# Antibody Fv variants against the addiction module antitoxin RelB

The target is the addiction module antitoxin RelB from the Parcubacteria group, possibly a single domain of it.

Target sequence: MFEITYHKKIVDDISIISSSHKNAIKKAIEEKLTNSPDFFGKPLQFSLAGLRSLRVGDYRIIFQLKKKEVFIILIAHRSVVYTLVNKRI

Starting Fv, with heavy (HC) and light (LC) chains each numbered sequentially: VH: EVQLLESGGGLVQPGGSLRLSCAASGFTFSLYGMSWVRQAPGKGLEWVSAISNEGTRTYYADSVKGRFTISRDNSKNTLYLQMNSLRAEDTAVYYCAKIALLTDTFEFWGQGTLVTVSS VL: DIVMTQSPDSLAVSLGERATINCKSSQSLLDSLEQDNYLAWYQQKPGQPPKLLIYWADIRASGVPDRFSGSGSGTDFTLTISSLQAEDVAVYYCQQTLTSYTTFGQGTKVEIK

In silico complex, binder last:
Amino acid sequence: MFEITYHKKIVDDISIISSSHKNAIKKAIEEKLTNSPDFFGKPLQFSLAGLRSLRVGDYRIIFQLKKKEVFIILIAHRSVVYTLVNKRI
Amino acid sequence: EVQLLESGGGLVQPGGSLRLSCAASGFTFSLYGMSWVRQAPGKGLEWVSAISNEGTRTYYADSVKGRFTISRDNSKNTLYLQMNSLRAEDTAVYYCAKIALLTDTFEFWGQGTLVTVSS
Amino acid sequence: DIVMTQSPDSLAVSLGERATINCKSSQSLLDSLEQDNYLAWYQQKPGQPPKLLIYWADIRASGVPDRFSGSGSGTDFTLTISSLQAEDVAVYYCQQTLTSYTTFGQGTKVEIK
């Protein structure tokens, strides 16, 4: 079991997301990233070790996989996640 | 603002060597992968090599593998390309590029440095 | 290697008219995990380095005018300039970024008719 932790700005990220999309994102984090984060989320090829991206519909969850921890860095729509990630890490 | 500045190009004979440098500023260099892309005069873009953010993973196009070595010095914010056993077909403008997170696209490019391999 | 083939090699388009550039990959660029298409488009004006226009097949990079759009999925992709401007005269390249061994198309030159 991995502990899920969140960047301080995640509450801002989700504040603009509809309730149905928030529920889908929450379910994906709890079901996929708590148990098998290394089977889910695409590893980023050229960046920091453990940095991964998980898709939920049009949303992307950027996280860093550590030994017993999944650190959620950013949650955003695919149309803006690329721009926002540079400011978050 | 992001800036990438290549240097070290010039005229060299076939079989010779050159070392290119790319000075980076305006971003946290050690968080991003980097790439070299070349363009022969009047021709298209050809990817040459890429390196991960900490330099532990390197990748080469088949046309340069074994002859070129990509490296970086994160303390100096500098990317390098050591080019050995140069051939006429290596004649090109060499660009350095910053690799974007998530997409692996080349978001920012330098102005390029010309390498001419000619007897 | 994933081969990227553009068509046409060149085209001439009247100002204000639509320009369409095609790119075909030898393998699907749709990532199985995230289901994004790892296809980018670049613009290169004479004497300048390339500039990123489109990533993930259909998302404009920051500062890119609305007249540029990308579409397609899998192996077939299109860059469209809906109303060609004089400053759009350039060579356009597609690129696959699915693998660490990225490859470019051969380029398409766009000119004013």

All structures and binding effects described here are computational predictions, not measurements.

## HC T103->S, HC T105->S, LC E34->F and LC S100->N

This variant shows a large predicted loss relative to the starting design. Originally, HC T103 packs against target Y82, which HC T105 only grazes. LC E34 hydrogen-bonds to target S53 and R55, and LC S100 to target Q45. No reliable bound structure emerges, so the loss cannot be traced to one change.

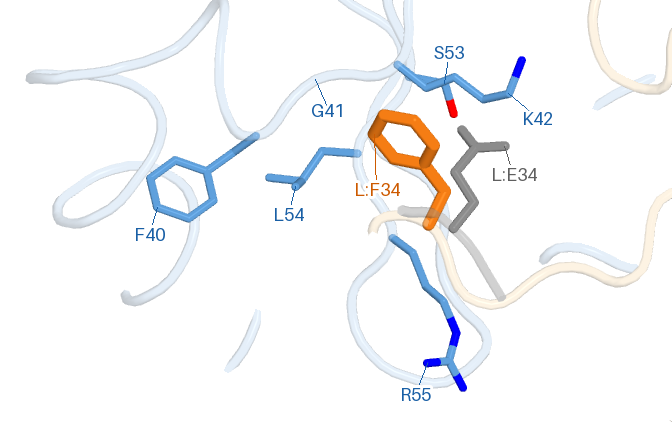
LC E34->F near target K42, S53 and R55, with the old side chain gray, the new one orange and target residues blue. Only one of the repeated predictions is pictured each time, with dashes for its possible hydrogen bonds; a bond that most other predictions lack is treated as absent in the text.

## HC L31->N

Predicted affinity falls sharply. HC L31, in CDR-H1, rests against target L48 and I89. Asparagine is similar in size but polar, and probably suits this hydrophobic patch poorly, although the variant's placement is too uncertain to confirm this.

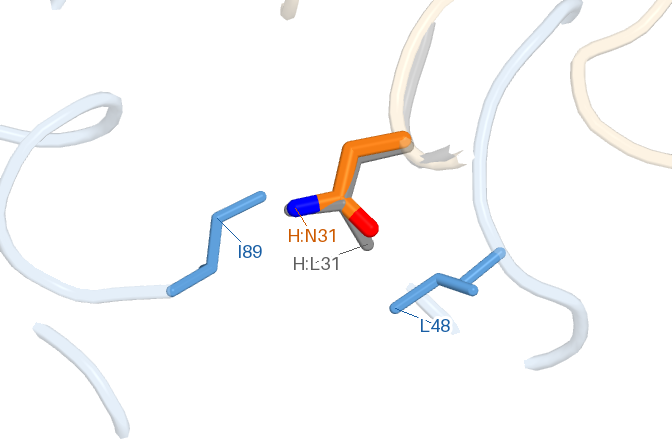
HC L31->N beside target L48 and I89, overlaid on the earlier design's pose.

## HC R57->I

The variant is expected to be a weaker binder. HC R57, in CDR-H2, only brushes target Q45, and isoleucine makes no lasting contact. Elsewhere, HC N53 loses its backbone hydrogen bond with target F46, and target L48 trades HC L31 for HC L101 and L102. The cost may therefore be indirect, arising from shifted loops.

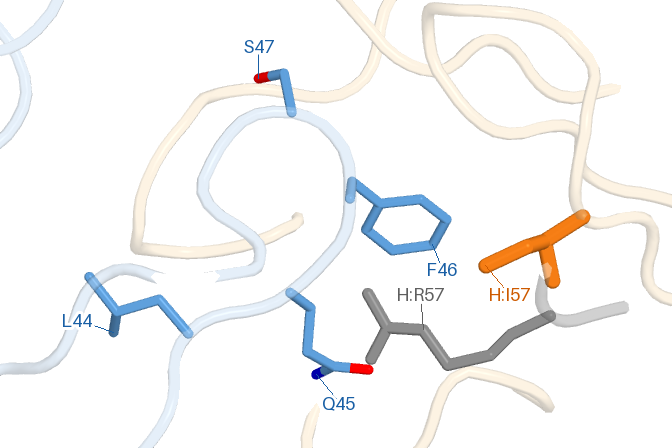
HC R57->I with target L44 through S47.

## HC Y32->F, HC R57->P, HC D104->F and LC L98->F

Together these changes give a predicted loss. HC F32 lacks the hydroxyl to bond with target N86. HC F104 packs on target L44 and Q45 but gives up the aspartate's hydrogen bond to Q45. HC P57 makes no stable contact, and LC F98 stays marginal. Hydrogen bonds from LC E34 to target S53 and from the LC S100 backbone to target Q45 also disappear, suggesting that the new packing does not repay the polar contacts lost.

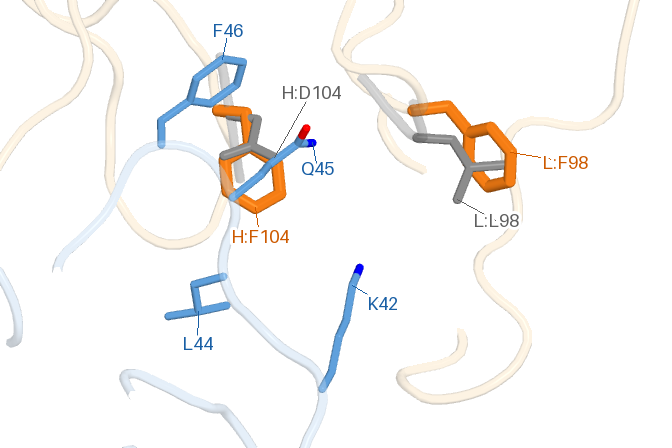
HC D104->F and LC L98->F with target K42, L44, Q45 and F46.

## HC S52->Y, HC Y59->W, HC L101->Y and LC W56->E

A large predicted loss follows. HC S52 and Y59 normally pack around target F46, HC L101 against target V85 and I89, and LC W56 against target R78 and V81. Enlarging three of these residues may crowd the interface while the fourth loses its aromatic surface, but no dependable complex is obtained to test this.

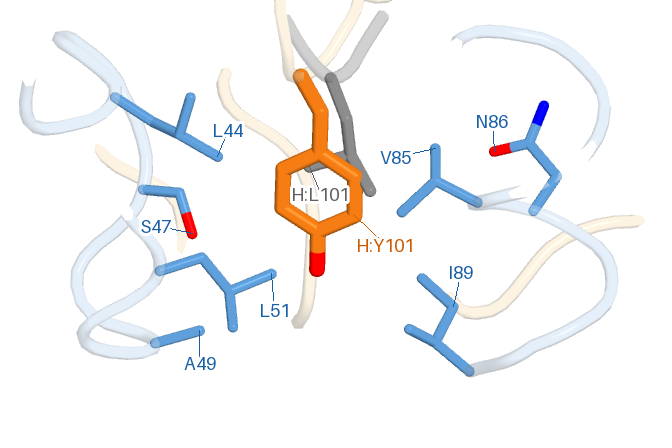
HC L101->Y among target L44, S47, V85, N86 and I89.

## HC N53->A

Predicted affinity rises, and this variant replaces the starting design as the running best. Like asparagine, alanine at this CDR-H2 position forms a backbone hydrogen bond with target F46 and packs on target S47. These contacts do not explain the gain. One possibility is that alanine avoids burying an amide that lacks a partner.

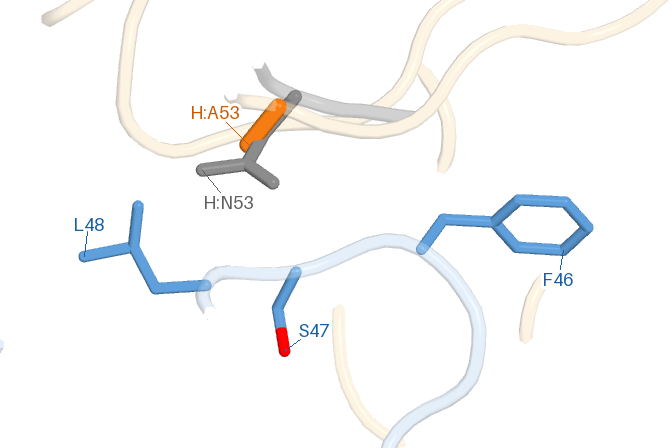
HC N53->A beside target F46, S47 and L48.

## HC Y59->T

Against the new running best, predicted affinity falls. The HC Y59 ring packs on target F46, which threonine scarcely reaches. HC D104 also loses its contact with target F46, HC A53 its packing on target S47, and LC S100 a hydrogen bond to target Q45. The ring appears to help seat this whole target loop.

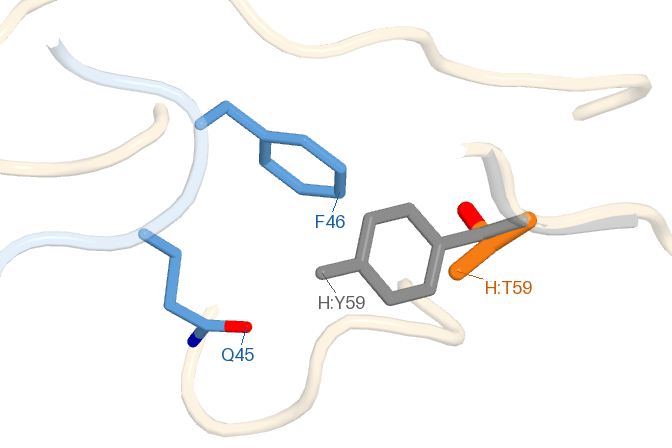
HC Y59->T with target Q45 and F46.

## LC E34->M

This change brings a large predicted gain and is carried forward. In CDR-L1, glutamate packs on target K42 and hydrogen-bonds to target S53, with backbone bonds to target R55 and R60. Methionine keeps the K42 contact and the R60 bond, and exchanges the other bonds for packing along target S53, L54 and R55. A flexible nonpolar chain plausibly fits this strand better than a carboxylate, which is costly to strip of water.

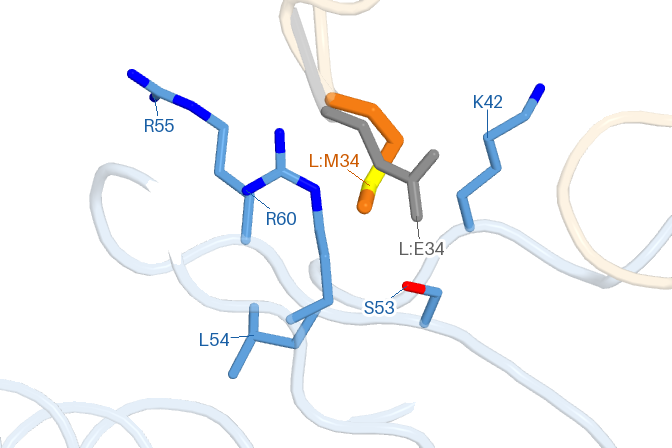
LC E34->M against target K42, S53, L54, R55 and R60.

## HC E107->Q

Predicted affinity is essentially unchanged, and the change is not kept. Glutamine at this CDR-H3 position still packs on target Y82 but loses the glutamate's hydrogen bond to it. That bond seems to contribute little.

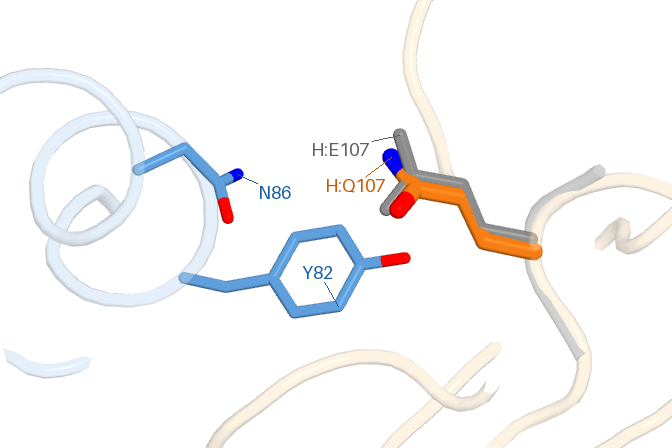
HC E107->Q near target Y82 and N86.

## HC A53->I, HC L101->K, LC Y55->S and LC D58->G

This combination is expected to be a much weaker binder. HC I53 loses the backbone bond with target F46. HC K101 brings a charge into a hydrophobic region, keeping target V85 and gaining L48 but losing L44 and I89. LC S55 abandons the framework tyrosine's packing on target Y82, and LC G58 removes a salt bridge to target R78. New backbone bonds from HC G33 and I99 to target S47 evidently do not compensate, and the individual costs cannot be separated.

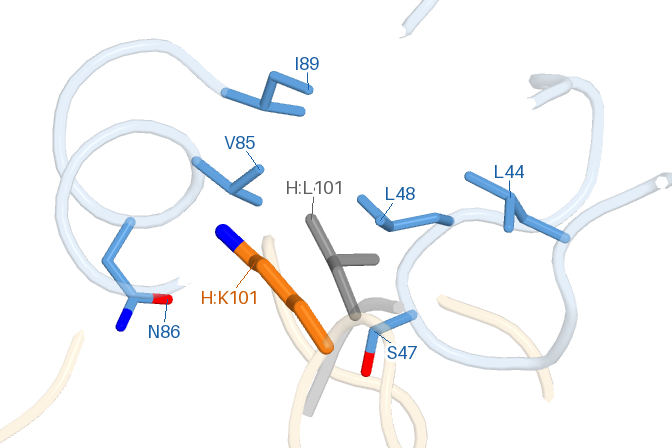
HC L101->K among target L44, L48, V85 and I89.

## HC E54->D

There is neither a clear predicted gain nor a loss, so the running best stands. HC E54, in CDR-H2, lies against target L48, whereas the shorter aspartate makes no persistent contact. This packing appears dispensable.

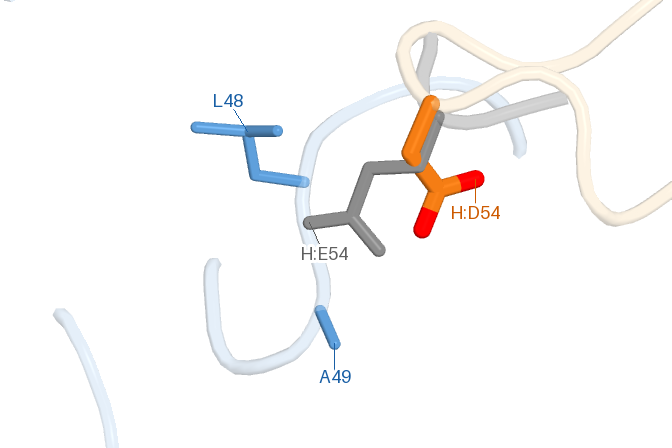
HC E54->D with target L48 and A49.

## HC T103->I, HC E107->D, LC D36->E and LC S100->Y

The variant is expected to be a stronger binder, and all four changes enter the running best. HC I103 keeps the packing on target Y82 with a more hydrophobic side chain, and HC D107 retains both packing and a hydrogen bond there. LC E36 preserves the salt bridges to target R60 and R78. LC Y100, in CDR-L3, keeps its backbone bond to target Q45 and its contact with F46, trading the serine's side-chain bond for packing on Q45.

Elsewhere, LC I59 gains contact with target S79, while HC R57 loses a bond to the target Q45 backbone and HC D104 no longer packs on target F46. Added nonpolar contact may underlie the gain, but no change is tested alone.

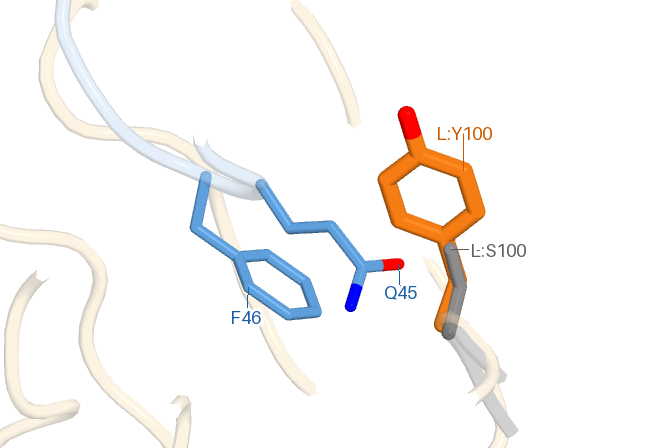
LC S100->Y against target Q45 and F46.

## HC E54->I, LC L33->Y, LC E36->T and LC D58->E

Predicted affinity falls steeply. In the running best, HC E54 touches target L48, LC L33 packs on target K42, LC E36 pairs with target R60 and R78, and LC D58 also pairs with R78. Threonine cannot form salt bridges, making it a plausible contributor, but the model finds no convincing bound arrangement and the cause remains open.

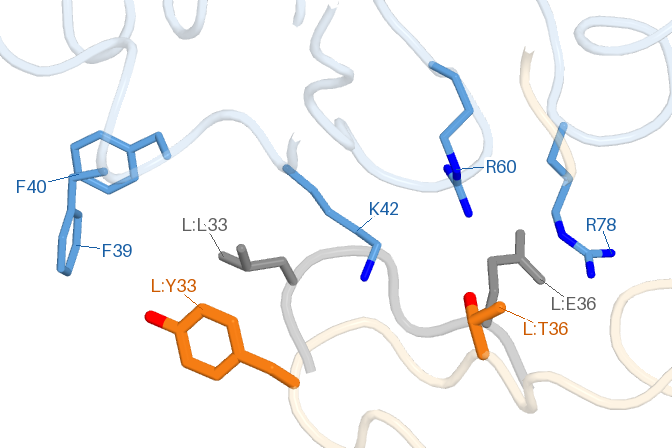
LC E36->T and LC L33->Y near target K42, R60 and R78, overlaid on the earlier design's pose.

## LC E36->Q

The result is a predicted loss. Glutamine has nearly the shape of glutamate, yet it replaces the salt bridges to target R60 and R78 with a hydrogen bond to R60 alone. Since aspartate also bridges both arginines, the negative charge is probably what this CDR-L1 position needs.

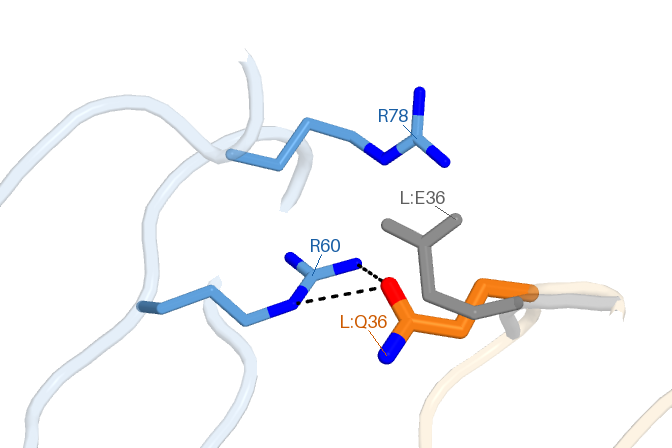
LC E36->Q with target R60 and R78.

## HC L101->F

Predicted affinity falls, and leucine is retained at this CDR-H3 position. Phenylalanine still packs on target V85 and I89 but contacts target S47 in place of L44. The rigid ring may fit between the target's loop and helix less well than leucine does.

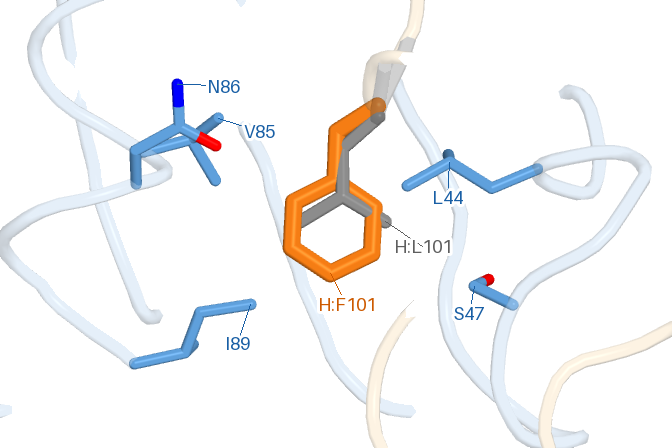
HC L101->F among target L44, S47, V85 and I89.

## Final design and target preferences

The best design overall carries HC N53->A, T103->I and E107->D, together with LC E34->M, D36->E and S100->Y. It is expected to be a much stronger binder than the starting Fv, and its interface is modelled with confidence.

Final sequences: VH: EVQLLESGGGLVQPGGSLRLSCAASGFTFSLYGMSWVRQAPGKGLEWVSAISAEGTRTYYADSVKGRFTISRDNSKNTLYLQMNSLRAEDTAVYYCAKIALLIDTFDFWGQGTLVTVSS VL: DIVMTQSPDSLAVSLGERATINCKSSQSLLDSLMQENYLAWYQQKPGQPPKLLIYWADIRASGVPDRFSGSGSGTDFTLTISSLQAEDVAVYYCQQTLTYYTTFGQGTKVEIK

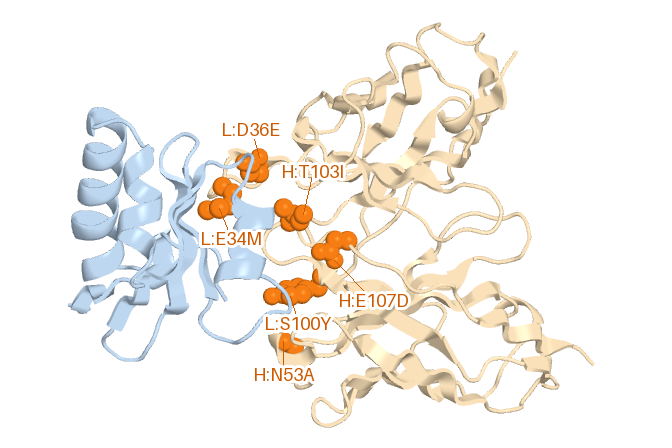
The final complex, with the target pale blue, the binder pale orange and side chains that differ from the start shown as orange spheres.

Around the target's Q45–S47 loop, the predictions favor an aromatic ring at HC 59 against F46 and a small residue at HC 53 that preserves the backbone bond. They also favor keeping arginine at HC 57. On the hydrophobic surface formed by target L44, L48, V85 and I89, they favor leucines at HC 31 and HC 101. Isoleucine at HC 103 beside target Y82 and tyrosine at LC 100 beside target Q45 and F46 are supported only as part of a group.

For the light chain, the predictions favor methionine at LC 34 along the target's S53–R55 strand and a carboxylate at LC 36 between target R60 and R78. HC 54 and HC 107 tolerate conservative changes. The changes to avoid, on these predictions, are a polar amide at HC 31, loss of the ring at HC 59, an aromatic ring at HC 101 and a neutral residue at LC 36.